# Tuning a minibinder against a bacterial DUF3606 protein

A tryptophan lies at the heart of the binding site on this bacterial DUF3606 domain-containing protein, flanked by threonines and ringed by arginines. The binder is a helical miniprotein of 83 residues.

Target sequence: MAKLSNAVGTMSDDPNINGPQDRKTINIHQEHEVRTWTRTLGTTPEKLREAVQAVGTSVERVREYLTSNR

Starting binder sequence: SNSLTPEQREALREMLEELREIIEEDGPYFDPDTLDDIIDTTFDTILDILKEQFPNISERAVKRAQREFKREWEREKKRRANQ

Co-folded model of the target and the binder:
């Protein structure tokens, strides 16, 4: 479901919502990063790219997206 | 820990072995801080998968095994740093 309108609840200006896992972002343009994070997150390259498109490059947000939208 | 059933323990063991393979195969392409984040993120993924497969699984027991894995990794990092 392409819900562009309701992403507003996913962002905060408060830097304290970033845990240690939020220090890293996924670079989907590097093949080895796509391969490694696909394995790490238990997903596929297609779903990984979908998640990044939906919630951005934050590893924590991508993991939450994949868990919620199996 | 003995809080996990044999089936749950085997599933966790297999996922932690996959993490060991990721570290061995892909680790040289990442700095140590990124590897730590990969490990921590994999732990969260493992817990989510196990809770979906085994709704009554003890989260505490899973996290205990993950802490033991992390201690082993920290010792390995020290061995590599002393070379």
């Amino acid at each position: 479901m392409a819900k562009l309108s309701n992403a507003v609840g996913t962002m905060s200006d408060d830097p304290n919502i970033n845990g240690p896992q939020d220090r890293k972002t996924i670079n989907i343009h590097q093949e080895h990063e796509v391969r490694t994070w696909t394995r790490t997150l238990g997903t596929t390259p297609e779903k990984l790219r979908e998640a990044v498109q939906a919630v951005g490059t934050s590893v924590e947000r991508v993991r939450e997206y994949l868990t919620s939208n199996r | 820990s003995n809080s996990l059933t044999p089936e749950q323990r085997e599933a966790l063991r297999e996922m932690l072995e996959e993490l060991r393979e990721i570290i061995e195969e892909d680790g040289p392409y990442f700095d140590p801080d990124t590897l730590d984040d990969i490990i921590d993120t994999t732990f969260d993924t493992i817990l989510d998968i196990l809770k979906e497969q085994f709704p009554n699984i003890s989260e505490r027991a899973v996290k205990r095994a993950q802490r033991e894995f992390k201690r082993e990794w920290e010792r390995e990092k020290k061995r590599r740093a002393n070379q």

Every structure and outcome here is computed, not measured. In the starting model, binder helix 1 presents acidic side chains to target R35 and R39, the following loop rests against target H32, E33 and T36, and helix 2 crosses target W37 toward R63 and R70. Each design is compared with the reference, the best binder so far.

## 1. F30Y

The binder bearing F30Y is predicted to stick about as well as the starting reference. This loop residue keeps its packing against target H32, E33 and T36 and adds hydrogen bonds to T36 and the H32 backbone. The pose shifts, and the new bonds bring no clear benefit, so F30 stays.

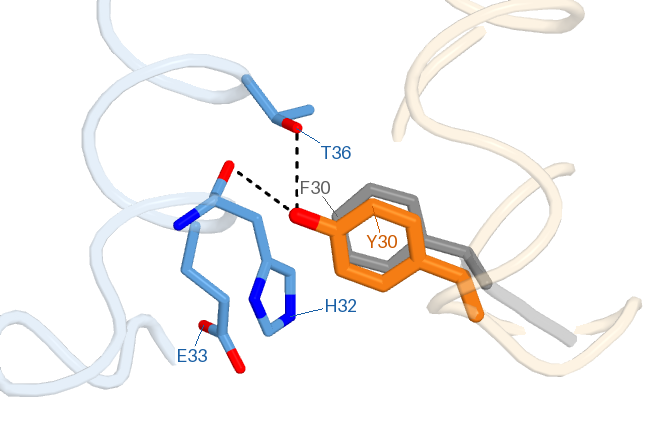
F30Y beside target H32, E33 and T36, with the old side chain gray, the new one orange and target residues blue. Only one of the repeated predictions is pictured each time, with dashes for its possible hydrogen bonds; the text goes by what most predictions agree on, which may be fewer bonds.

## 2. D26N

The computed read on D26N is a probable loss in affinity. On helix 1, the aspartate forms salt bridges with target R35 and R39 and hydrogen-bonds to T36. With asparagine, the binder cannot be placed reliably. The two side chains are similar in shape, which points to the lost charge as the cause. D26 stays.

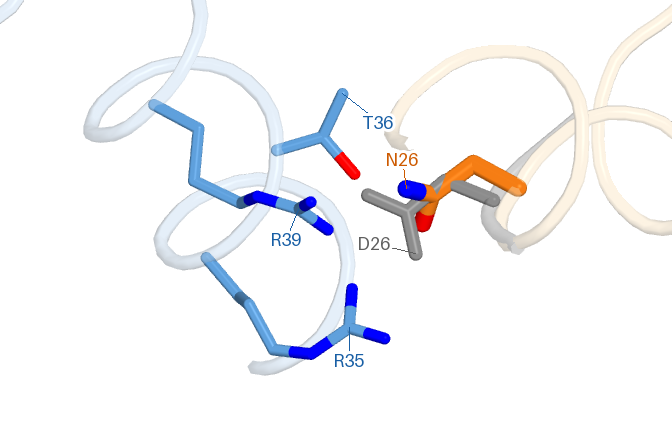
D26N laid onto the earlier pose, near target R35, T36 and R39.

## 3. T41I and D44K

Think of T41I with D44K as a large predicted upgrade to binding. Both sit on helix 2. Binder T41 touches target W37, T40 and V59, whereas I41 rests mainly on T40. Binder K44 lies against target R63 as the aspartate does, but brings like charges together. These contacts do not explain the gain, and neither change can be credited alone. Both enter the reference.

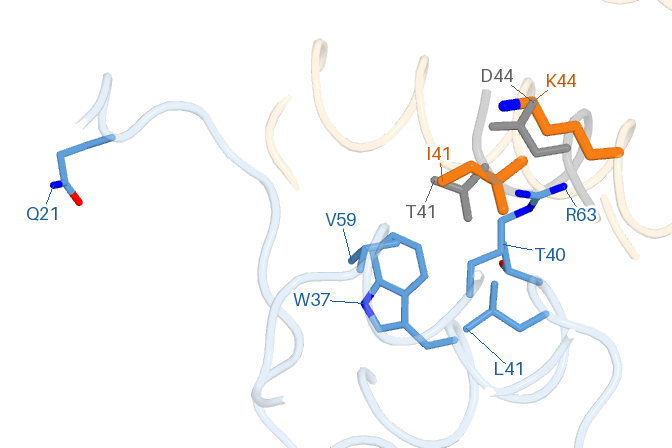
T41I and D44K with target W37, T40, V59 and R63.

## 4. I22W

With I22W, predicted affinity decreases. Isoleucine on helix 1 lies against target R39, while tryptophan instead packs and hydrogen-bonds at target T36. Binder I38 also picks up target T40. The added contacts apparently fail to make up for leaving the arginine, and I22 is kept.

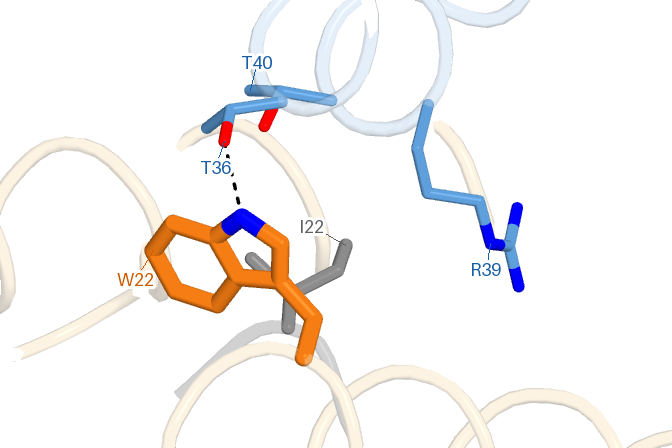
I22W near target T36, R39 and T40.

## 5. I22F

I22F renders the binder far less potent at binding in the model. This ring also trades target R39 for T36, without a hydrogen bond. The binder moves, and although its I38 gains target T40, its E25 loses the salt bridge to target R39. An aromatic ring seems too bulky to fill the isoleucine's role, so the reference stands.

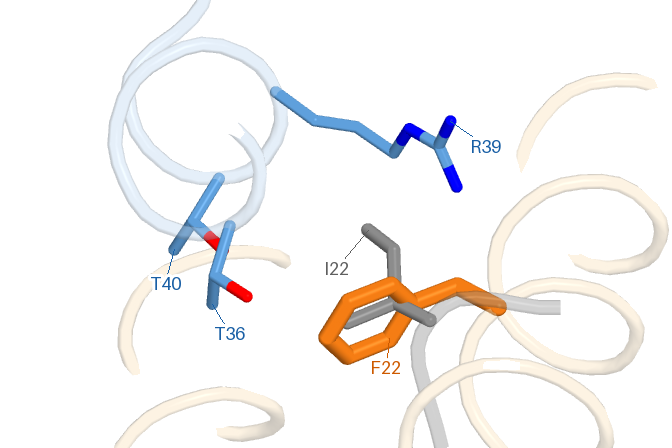
I22F near target T36, R39 and T40.

## 6. I38L

The I38L variant is expected to bind worse. On helix 2, isoleucine spans target T36 and W37, but leucine reaches only W37. Since the two are isomers, the position of the branch probably matters more here than greasiness alone. I38 stays.

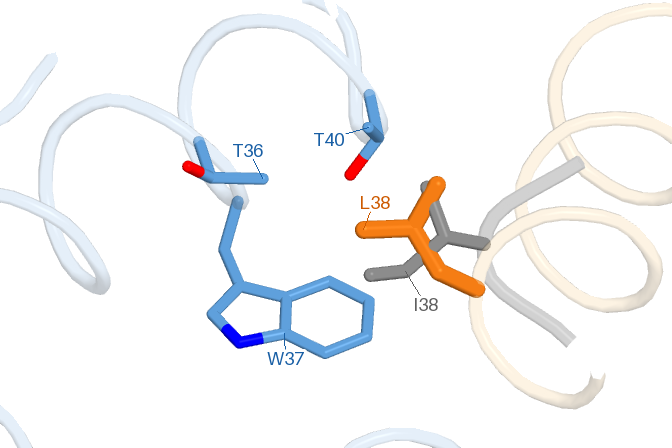
I38L against target T36, W37 and T40.

## 7. T45L

The binder bearing T45L is predicted to stick far worse than the reference. The helix 2 threonine hydrogen-bonds to the backbone of target T40. Leucine has no hydroxyl and only grazes target T40, L41 and G42. The pose changes and binder T34 leaves target K24, suggesting that the bond helps align the whole helix. T45 is retained.

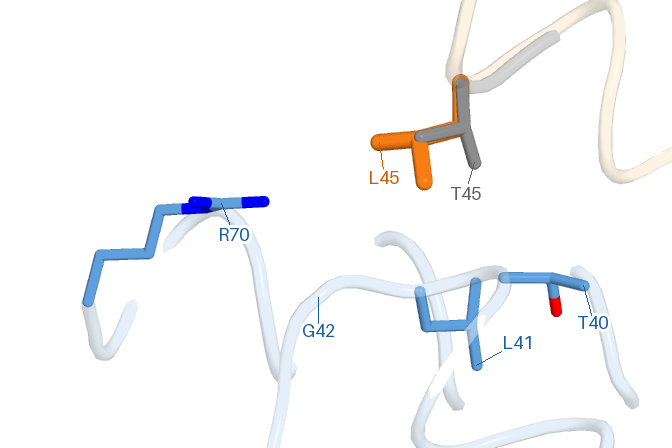
T45L near target T40, L41 and G42, with the old binder laid onto the new pose.

## 8. F30Y

The computed read on F30Y, now alongside I41 and K44, is a probable gain in affinity. The ring still covers target H32 and T36, though not E33, and now hydrogen-bonds to T36. Binder D26 gains a bond to the target T36 backbone, and binder T45 meets target L41. The same change is neutral in design 1, so its value appears to depend on how helix 2 is seated. Y30 joins the reference.

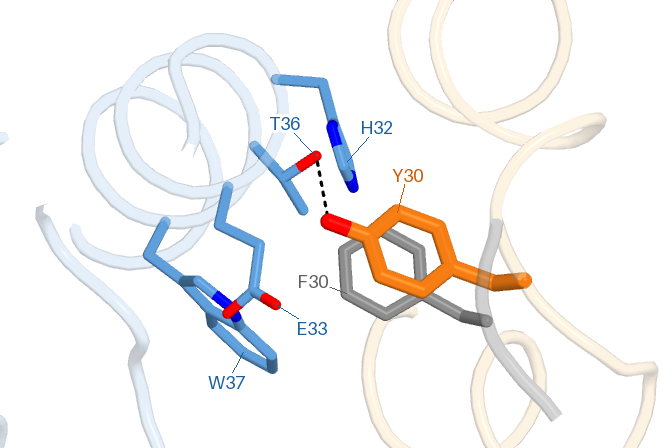
F30Y among target H32, E33, T36 and W37.

## 9. D37F

D37F counts as a predicted upgrade to binding. The helix 2 aspartate forms a salt bridge with target K24. Phenylalanine gives that up but spreads across target K24, W37, V59 and E60. As the binder resettles, its I41 moves toward target R63 and its K44 charge moves away from that arginine. Covering nonpolar surface plausibly outweighs the lost ion pair. F37 is carried forward.

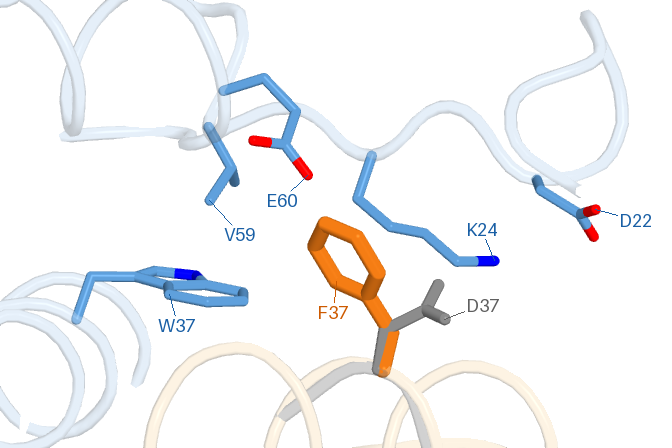
D37F with target K24, W37, V59 and E60, the old binder laid onto the new pose.

## 10. I49V and K63S

With I49V and K63S, affinity is expected to stay put. Shortening binder I49 on helix 2 removes its contact with target L4, while binder position 63, on helix 3, has no lasting target contact in either form. The pose shifts, placing binder K44 near both target E60, which attracts it, and R63, which repels it. The changed positions look peripheral, and neither change is kept.

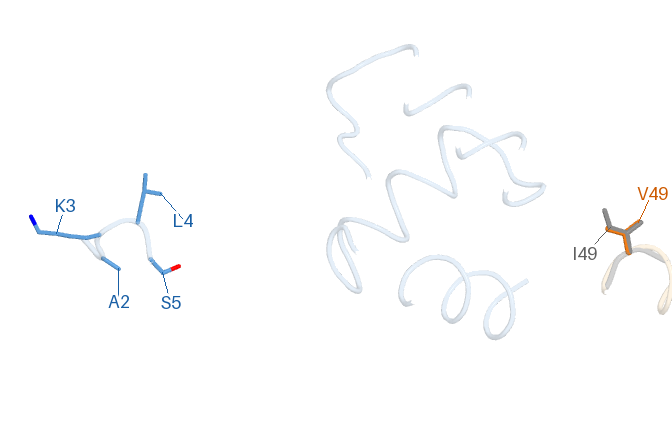
I49V near target A2, K3, L4 and S5.

## 11. Y29F

Y29F leaves the modelled binder neither more nor less potent at binding. Either ring on helix 1 lies against target H32, so the hydroxyl seems dispensable here. The reference keeps Y29.

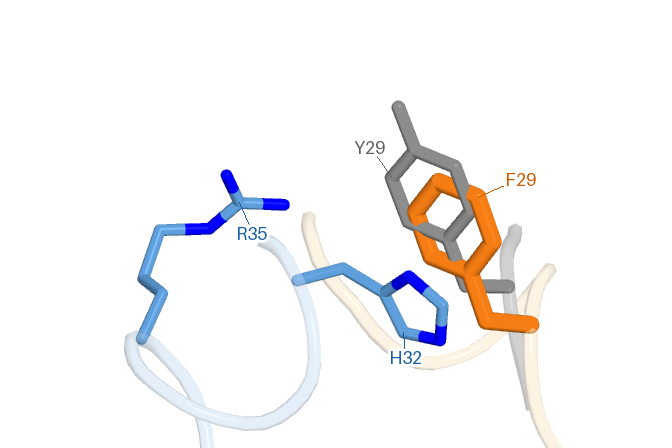
Y29F beside target H32 and R35.

## 12. Y30F and K44D

The variant with Y30F and K44D, both returns to starting residues, is predicted to bind worse. Binder F30 keeps the ring contacts but loses the hydrogen bond to target T36, while D44 stays against target R63 and adds a backbone hydrogen bond. In the altered pose, target T36 also loses its backbone bond with binder D26 and its packing with binder I38. Design 8 makes the missing hydroxyl a likely cause, though this pair cannot separate the two changes. Both are dropped.

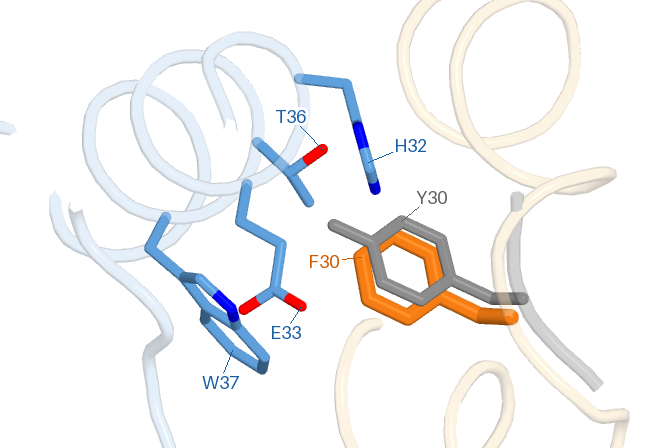
Y30F among target H32, E33, T36 and W37.

## 13. I38W and T45S

The binder bearing I38W and T45S is expected to stick far worse than the reference. No dependable arrangement emerges to replace binder I38's packing on target T36 and W37 and binder T45's bond to the target T40 backbone. Tryptophan may overfill its space, and serine keeps the hydroxyl but lacks threonine's methyl. Either could contribute, and neither is adopted.

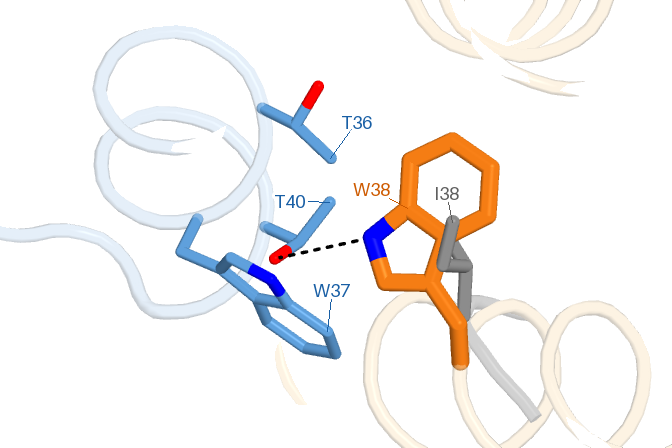
I38W with target T36, W37 and T40.

## 14. I41Q

The computed read on I41Q is a probable gain in affinity. Isoleucine simply leans on target T40 and R63, whereas glutamine lies along W37 and V59 and hydrogen-bonds to R63. The pose adjusts, adding hydrogen bonds from binder T42 to target T40 and from binder T45 to target R63. A nonpolar stem with a polar tip seems to suit this border between hydrophobic and charged surface. Q41 enters the reference.

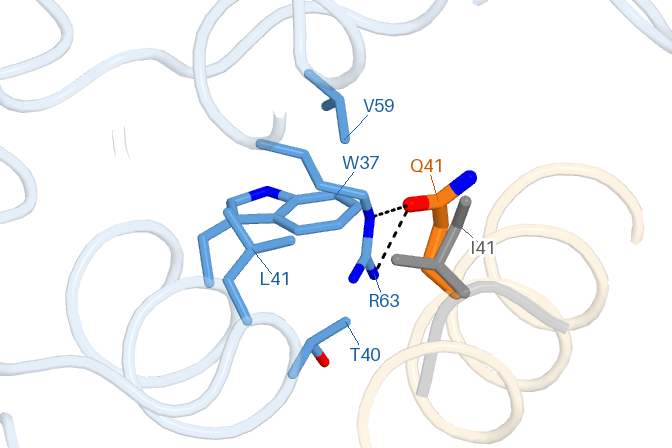
I41Q with target W37, T40, V59 and R63, the old binder laid onto the new pose.

## 15. E21S

Think of E21S as neutral for predicted binding. The helix 1 glutamate only brushes target R39. Serine hydrogen-bonds to that arginine, and binder E18 gains a salt bridge to it. With binder E25 and D26 already nearby, further partners may add little. E21 stays.

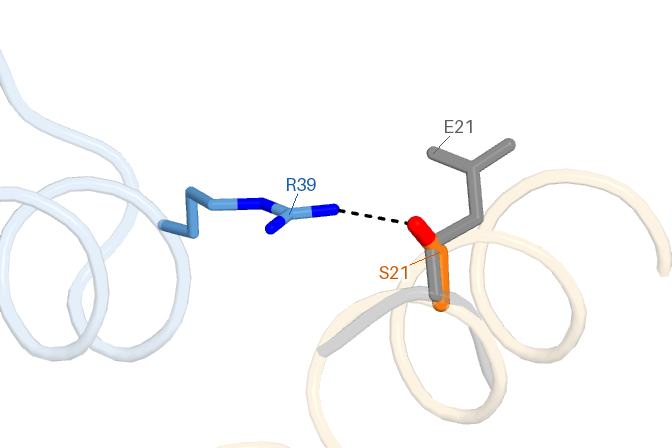
E21S beside target R39.

## 16. I22V and Y29F

With I22V and Y29F, predicted affinity holds steady. Valine preserves the contact with target R39, and phenylalanine the one with target H32. Set against designs 4 and 5, this suggests that binder position 22 suits a compact aliphatic side chain. Neither change is carried forward.

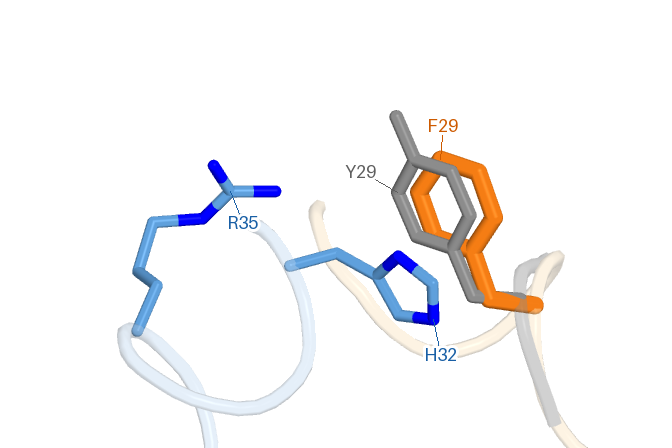
Y29F near target H32 and R35, with the old binder laid onto the new pose.

## 17. F37I

F37I renders the binder far less potent in predicted binding. Phenylalanine covers target K24, W37 and V59, but the isoleucine variant finds no trustworthy placement. Hydrophobicity alone appears insufficient, and the ring's reach and flat face probably matter. F37 stays.

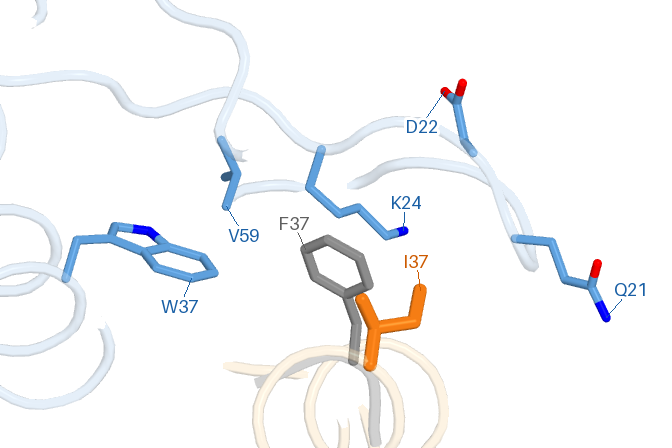
F37I laid onto the earlier pose, near target K24, W37 and V59.

## 18. K44E

The K44E variant is expected to bind about equally well. Both side chains lie against target R63, and glutamate adds a salt bridge. Reversing the charge makes no clear difference, perhaps because the cost of shedding water offsets the attraction. K44 remains.

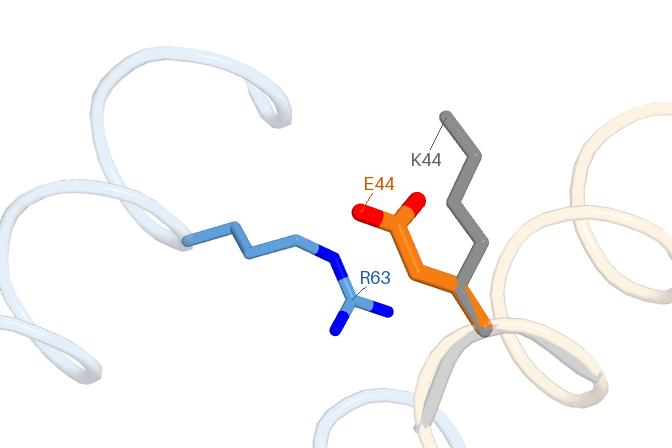
K44E beside target R63.

## What the target wants

The best binder is design 14, carrying F30Y, D37F, T41Q and D44K relative to the start. It is predicted to bind far better than the starting binder, with a confidently modelled interface.

Final binder sequence: SNSLTPEQREALREMLEELREIIEEDGPYYDPDTLDFIIDQTFKTILDILKEQFPNISERAVKRAQREFKREWEREKKRRANQ

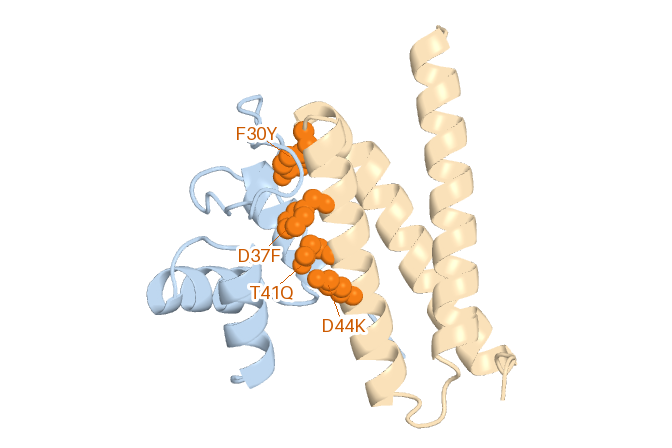
The final complex, with the target pale blue, the binder pale orange and side chains that differ from the start as orange spheres.

Around target W37, the predictions favor an aromatic ring at binder position 37, isoleucine at 38 and a glutamine at 41 that also reaches target R63. Along the same target helix, they favor hydrogen bonding from binder T45 to the target T40 backbone and, once helix 2 is changed, from binder Y30 to target T36. Facing target R35 and R39, they favor a negative charge at binder position 26, supported by E25, and a compact branched side chain at 22.

Binder positions 21, 29, 49 and 63 tolerate the changes tried, and 44 accepts lysine or glutamate. The predictions argue against aromatics at binder position 22, removing the charge at 26, isoleucine at 37 and leucine at 38 or 45. An added hydrogen bond or salt bridge does not guarantee a predicted gain, and a neutral change can be worth retesting after the interface around it changes.